Engineer: The target is Rap1a immunity protein domain-containing protein.

Target sequence: MKTLFKGIAVAALIALAPNAQAIEPEPILEGAQAYLDNTHDEFGQGFFMGSMISYIENTNNCVPDGMKYSDILPKIAKVVIYDSAILKLKNTSQIVVYSVHKAYPCTKS

Starting minibinder sequence: MSLEEELRRGFEEVKRRYGGDDPEIARKIDELFEEVLRHPNDPAYVFVKAIEIMGPENVEVGNELFEVYIEALERQARREAQ

Analyst: Every statement about binding here rests on a predicted score for the interface, so structures and outcomes alike are computed rather than measured.

Engineer: What does Glu57Asp + Glu74Ala do to the binder?

Analyst: Predicted affinity is essentially unchanged, so the starting design remains the baseline. Neither glutamate, in a loop and helix 4 respectively, has a lasting target contact. Asp57 gains a salt bridge to target Lys88, while Ala74 finds no partner. Binder Phe47 also trades target Leu16 for Val97. These changes add up to no clear advantage.

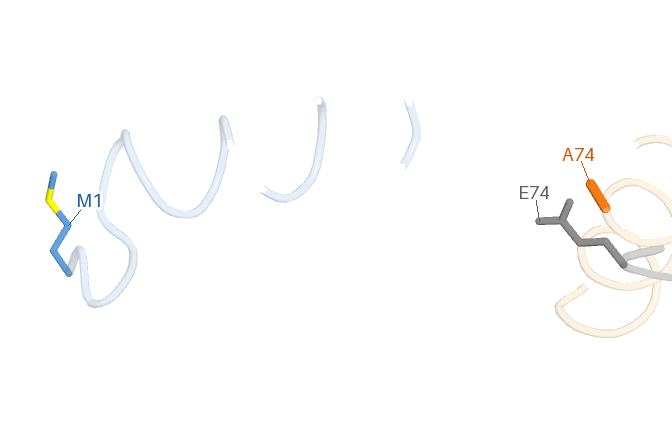
Glu74Ala is shown with the old side chain in gray, the new one in orange and target Met1 in blue. Dashes in these pictures mark polar contacts in a single prediction; some don't hold up in repeat predictions, and the text doesn't count them.

Engineer: What about Pro43Asp + Phe47Ser, both in helix 3?

Analyst: The variant is about level by the score, and the baseline stays. Pro43 grazes target Leu16, and Phe47 rests against target Leu16 and Gln94. The variant adopts a different pose, where Asp43 has no stable partner and Ser47 hydrogen-bonds to target Asn91, with a backbone hydrogen bond to Gln94. These polar contacts may offset the lost ring.

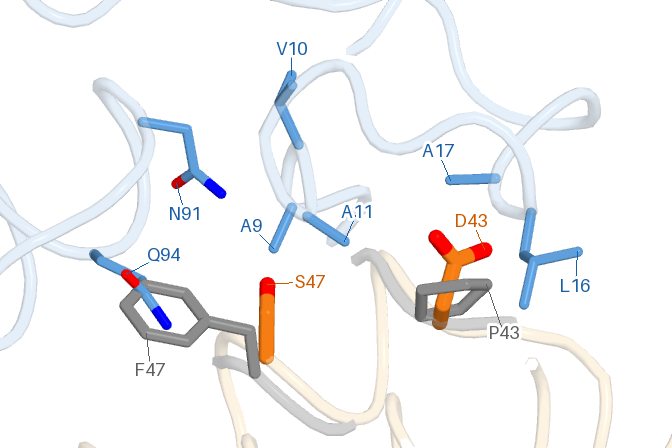
Pro43Asp + Phe47Ser appears with target Leu16, Asn91 and Gln94, the old binder overlaid on the new pose.

Engineer: How does Ile51Leu fare, in the same helix?

Analyst: It is a predicted loss. Ile51 sits against target Leu89 and Tyr98, whereas the leucine variant cannot be placed reliably. The two side chains share size and hydrophobicity, so the position of the branch probably matters to the fit.

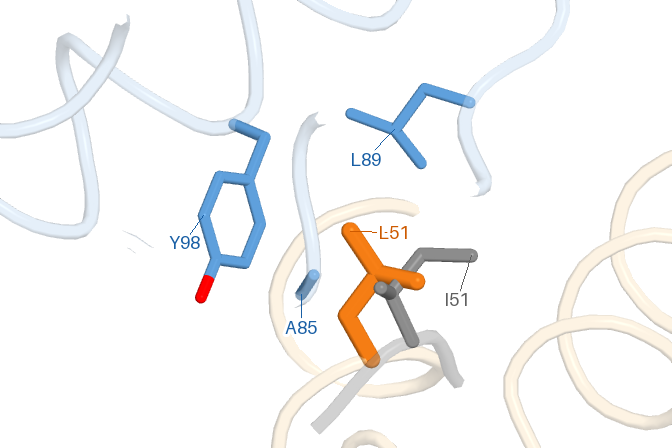
Ile51Leu is shown with target Ala85, Leu89 and Tyr98.

Engineer: And Ala44Trp + Phe66Ile, in helices 3 and 4?

Analyst: Predicted affinity falls sharply. In the baseline, Ala44 meets target His101 and Phe66 meets target Leu16; the variant has no dependable pose. Tryptophan may be too bulky for the space alanine occupies, but the effects of the two substitutions cannot be separated.

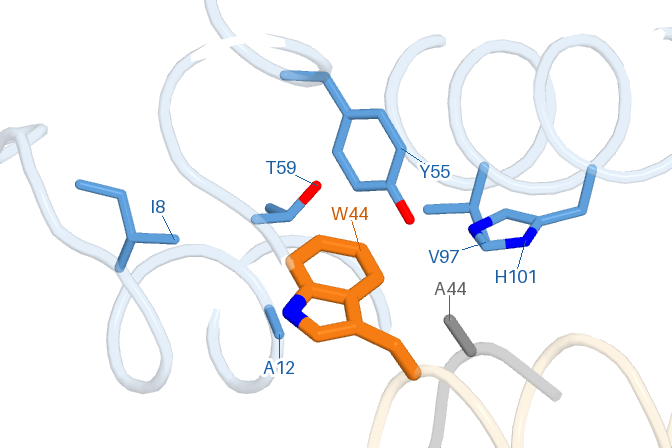
Ala44Trp is drawn with target Tyr55, Val97 and His101.

Engineer: What happens with Glu52Tyr + Asn63Tyr?

Analyst: That variant is far inferior by the score. Glu52 in helix 3 forms a salt bridge with target Lys102, and Asn63 in helix 4 hydrogen-bonds to target Gln94. The tyrosines remove a negative charge and add bulk at both sites. Either change could hurt, and the pose is too uncertain to say which.

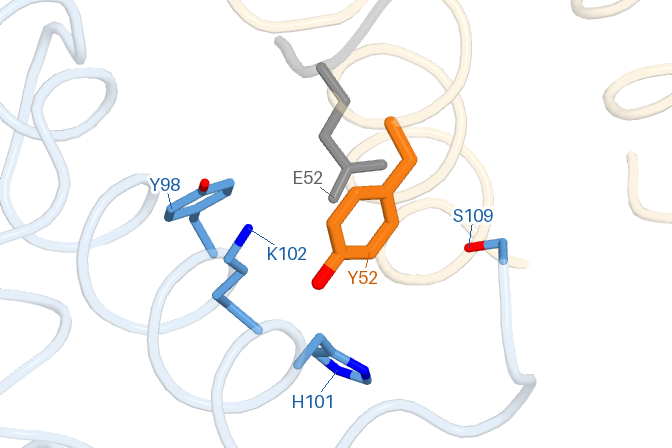
Glu52Tyr appears with target Tyr98, His101 and Lys102.

Engineer: How about Leu73Lys + Ala77Leu, farther along helix 4?

Analyst: This is a predicted gain, and both substitutions enter the baseline. Leu73 brushes target Ile8, while Lys73 has no persistent contact. Ala77 lightly touches target Leu4, and the longer Leu77 just reaches Ile8 and Leu13. Leucine may suit that hydrophobic patch, but such faint contacts do not fully explain the result.

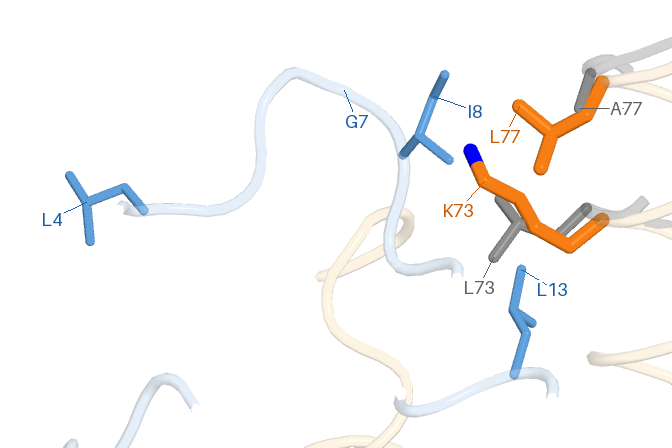
Leu73Lys + Ala77Leu is shown with target Leu4, Ile8 and Leu13.

Engineer: Back in helix 3, what does Pro43Arg + Ile51Val give?

Analyst: Predicted affinity falls. In this baseline, Pro43 lies against target Ala12 and Leu13, and Ile51 against target Leu89 and Tyr98. Arginine would bring charge to a nonpolar surface, and valine would shorten the hydrophobic reach. Both explanations are tentative, since the variant's placement is unresolved.

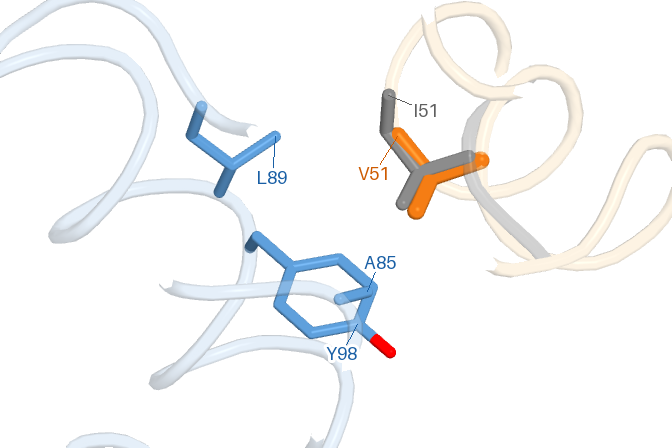
Ile51Val is drawn with target Ala85, Leu89 and Tyr98.

Engineer: What comes of Pro56Glu + Val59Ile, in the loop and adjoining helix 4?

Analyst: The pair is inferior by the score. Pro56 touches target Ser84 and makes a backbone hydrogen bond to Lys88. Glu56 touches both but hydrogen-bonds to Ser84 instead, and Ile59 keeps valine's contact with Lys88. Elsewhere, binder Val48, Ile51 and Asn63 lose their packing against target His101, Leu89 and Lys90, respectively. The local change seems to loosen the wider interface.

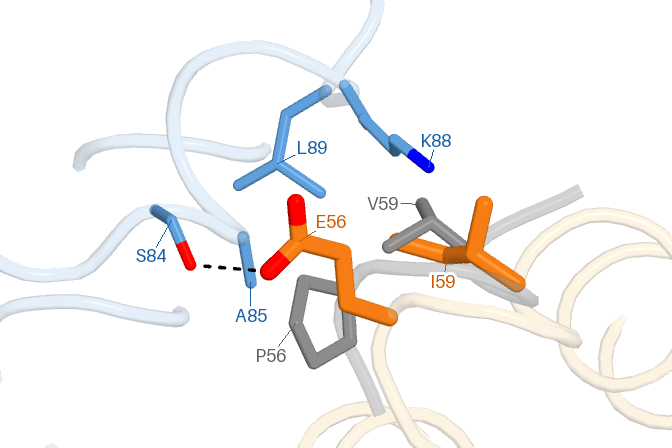
Pro56Glu + Val59Ile appears with target Ser84, Ala85, Lys88 and Leu89.

Engineer: And Ala44Ser + Glu52Tyr?

Analyst: It brings a large predicted loss, with no trustworthy pose. Serine adds a hydroxyl where Ala44 meets target His101, and tyrosine cannot reproduce the salt bridge to target Lys102. Both variants containing Tyr52 fare badly, which suggests the charge matters, though neither isolates it.

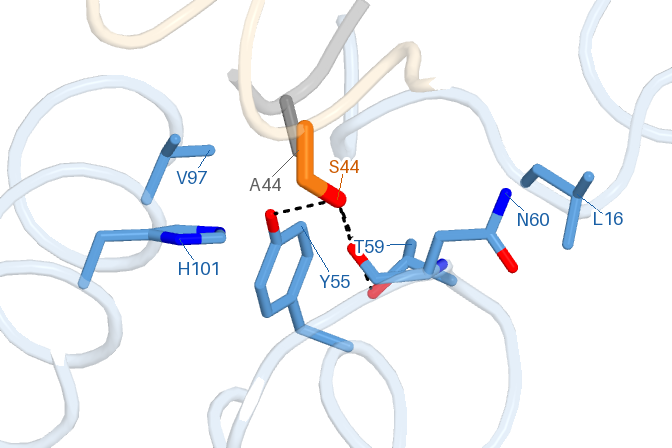
Ala44Ser is shown with target Tyr55, Val97 and His101.

Engineer: How does Asp42Lys + Leu77Val compare?

Analyst: By the score, it is inferior to the baseline. Loop residue Asp42 has no regular target partner, and Leu77 only skims target Ile8 and Leu13. The variant reverses a charge and shortens a hydrophobic side chain, but it cannot be positioned with confidence, and the old contacts leave the cause unclear.

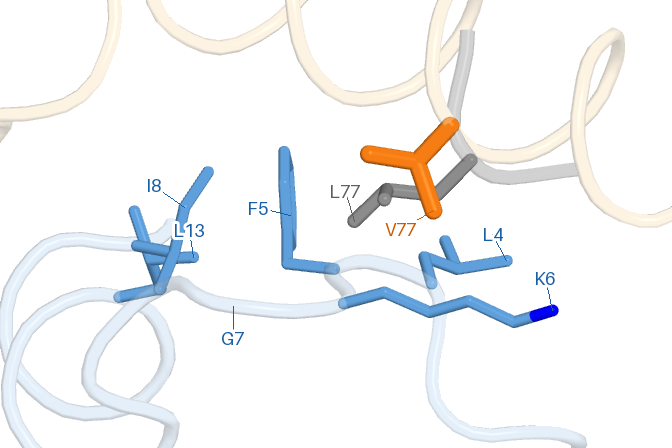
Leu77Val is drawn with target Leu4, Ile8 and Leu13.

Engineer: What is the result of Glu52Asp + Asn63Leu?

Analyst: Predicted affinity rises, and the variant becomes the baseline. Asp52 keeps the packing and salt bridge with target Lys102 and adds a hydrogen bond to Tyr98. Leu63 gives up asparagine's hydrogen bond to target Gln94 but still lies against Lys90. The shorter acid may fit more neatly, and leucine may suit the hydrocarbon stretch of that lysine. The credit belongs to the pair.

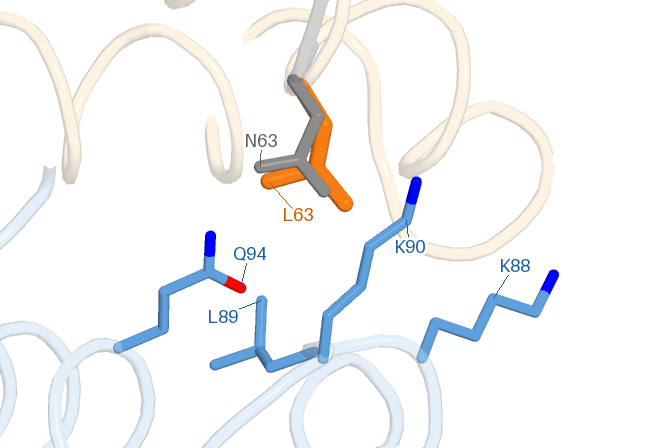
Asn63Leu appears with target Leu89, Lys90 and Gln94.

Engineer: What about Asp52Arg + Leu77Arg?

Analyst: The predicted loss is large. Asp52 engages target Tyr98 and Lys102, and Leu77 grazes target Leu13. The arginines would put positive charge beside a lysine and near a hydrophobic patch. Repulsion at position 52 is plausible, but there is no reliable pose to confirm it.

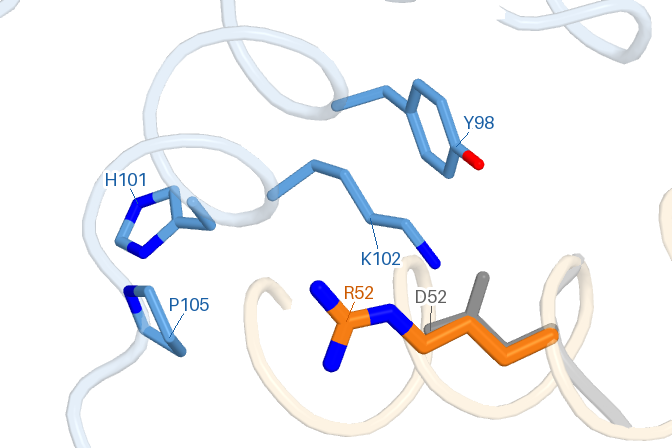
Asp52Arg is overlaid on the earlier design's pose, with target Tyr98, His101 and Lys102.

Engineer: How does Glu60Trp do on its own?

Analyst: Predicted affinity falls steeply. Glu60, in helix 4, makes only glancing contact with target Lys88, yet the variant has no well-defined placement. The acid may offer useful attraction to nearby target lysines, or the large ring may crowd them.

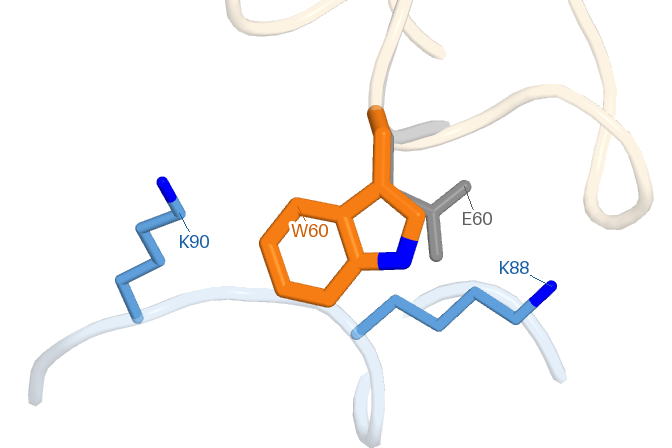
Glu60Trp is superimposed on the earlier design's pose, with target Lys88 and Lys90.

Engineer: And Phe66Ala, in the same helix?

Analyst: It is superior by the score and joins the baseline. Phe66 leans on target Leu16, while Ala66 makes no lasting contact. Binder Ile70 now reaches that leucine, although binder Pro56 loses its packing against target Ser84. Removing the ring may let helix 4 settle more comfortably, so a residue that touches the target can still be worth trimming.

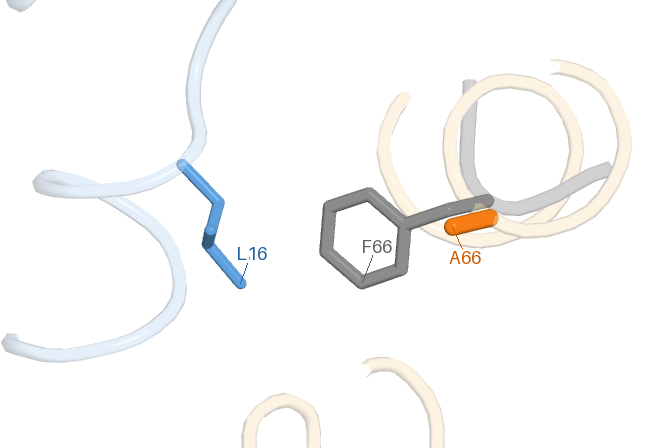
Phe66Ala is shown with target Leu16.

Engineer: What does Phe47Val + Lys73Arg do?

Analyst: This variant is markedly inferior by the score. Phe47 now spans target Leu16, Gln94 and Tyr98, and Lys73 lies along target Leu13. Valine offers much less surface than the ring, while arginine keeps the charge but changes its shape. With the pose uncertain, neither can be blamed alone.

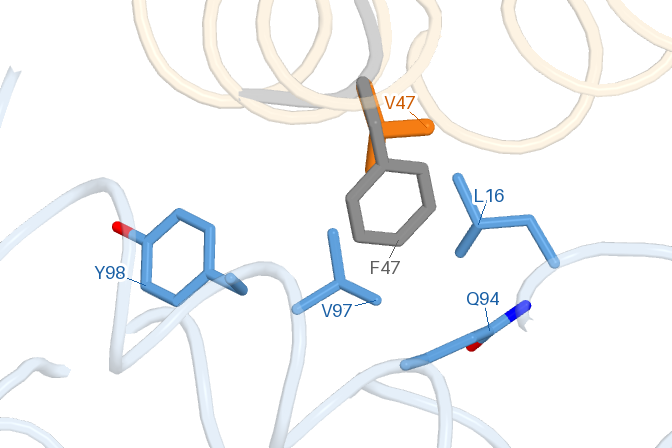
Phe47Val is laid over the earlier design's pose, with target Leu16, Gln94 and Tyr98.

Engineer: How does Pro40Val + Glu74Leu turn out?

Analyst: The pair gives a predicted gain and is carried into the baseline. Loop position 40 has no consistent target contact with either residue. In helix 4, both Glu74 and Leu74 meet target Leu13. A nonpolar partner probably suits that leucine better than an acid does, although Val40 could contribute indirectly.

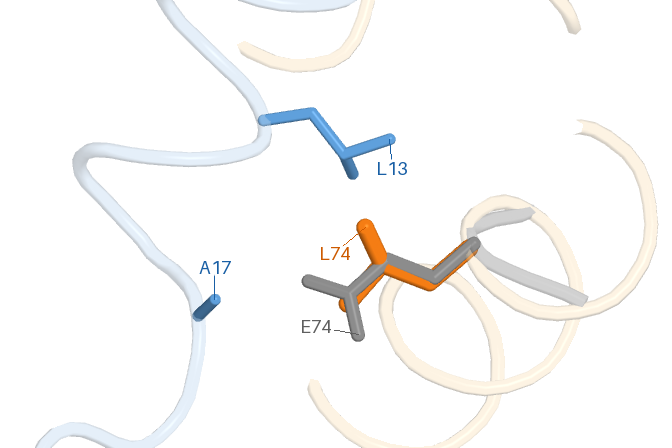
Glu74Leu is drawn with target Leu13 and Ala17.

Engineer: What about Phe47Ile?

Analyst: Predicted affinity falls a long way, so the baseline stands. Phe47 bridges target Leu16, Gln94 and Tyr98, and the isoleucine variant finds no convincing pose. Hydrophobicity alone seems insufficient, and this arrangement probably needs the broad, flat ring. Serine is tolerated in an earlier variant, but alongside Pro43Asp and in a different pose.

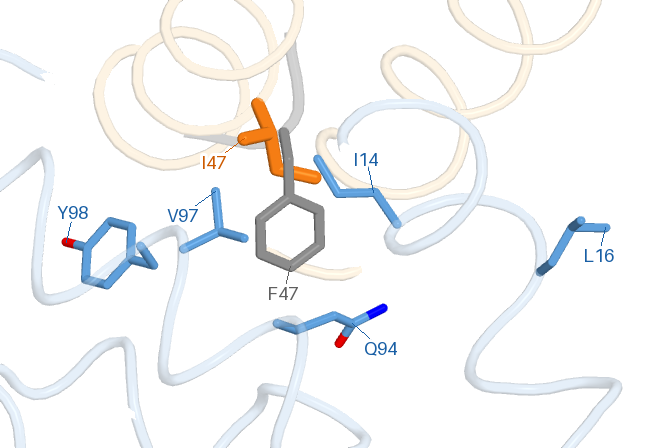
Phe47Ile appears with target Leu16, Gln94, Val97 and Tyr98.

Engineer: Which design is best overall?

Analyst: It carries Pro40Val + Glu52Asp + Asn63Leu + Phe66Ala + Leu73Lys + Glu74Leu + Ala77Leu. It is far superior to the start by the score, and its interface is confidently predicted.

Final sequence: MSLEEELRRGFEEVKRRYGGDDPEIARKIDELFEEVLRHVNDPAYVFVKAIDIMGPENVEVGLELAEVYIEAKLRQLRREAQ

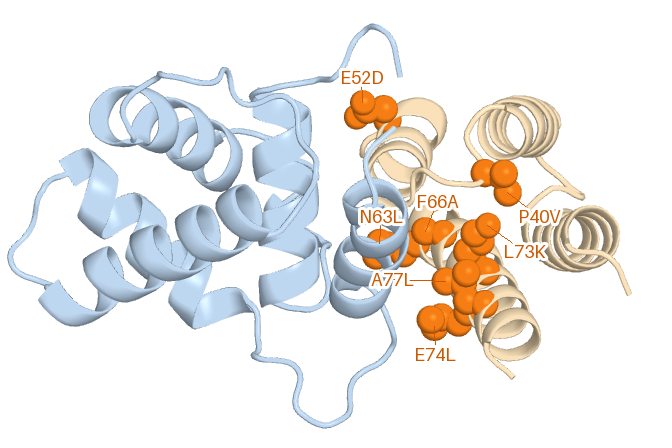
The final complex shows the target in pale blue and the binder in pale orange, with side chains that differ from the start as orange spheres.

Engineer: What does this target want from a binder?

Analyst: The predictions favor a closely fitted helix 3. Aromatic Phe47 and branched Val48 and Ile51 gather around target Tyr98, small Ala44 meets target His101, and Pro43 sits against target Ala9, Ala12 and Leu13. An acid at binder position 52 pairs with target Lys102, and loop residue Pro56 keeps its backbone hydrogen bond to target Lys88.

Along helix 4, they favor mostly nonpolar contacts: Val59 against target Ala85 and Lys88, Leu63 against target Leu89 and Lys90, Ile70 against target Leu13 and Leu16, and Leu74 beside Lys73 on target Leu13. Alanine is preferred to phenylalanine at binder position 66.

The clearest things to avoid in the binder are isoleucine at 47, leucine at 51 and tryptophan at 60, each a predicted loss on its own. Paired substitutions also argue, less directly, against enlarging Ala44, removing the acid at 52, or changing Pro56 and Val59 together.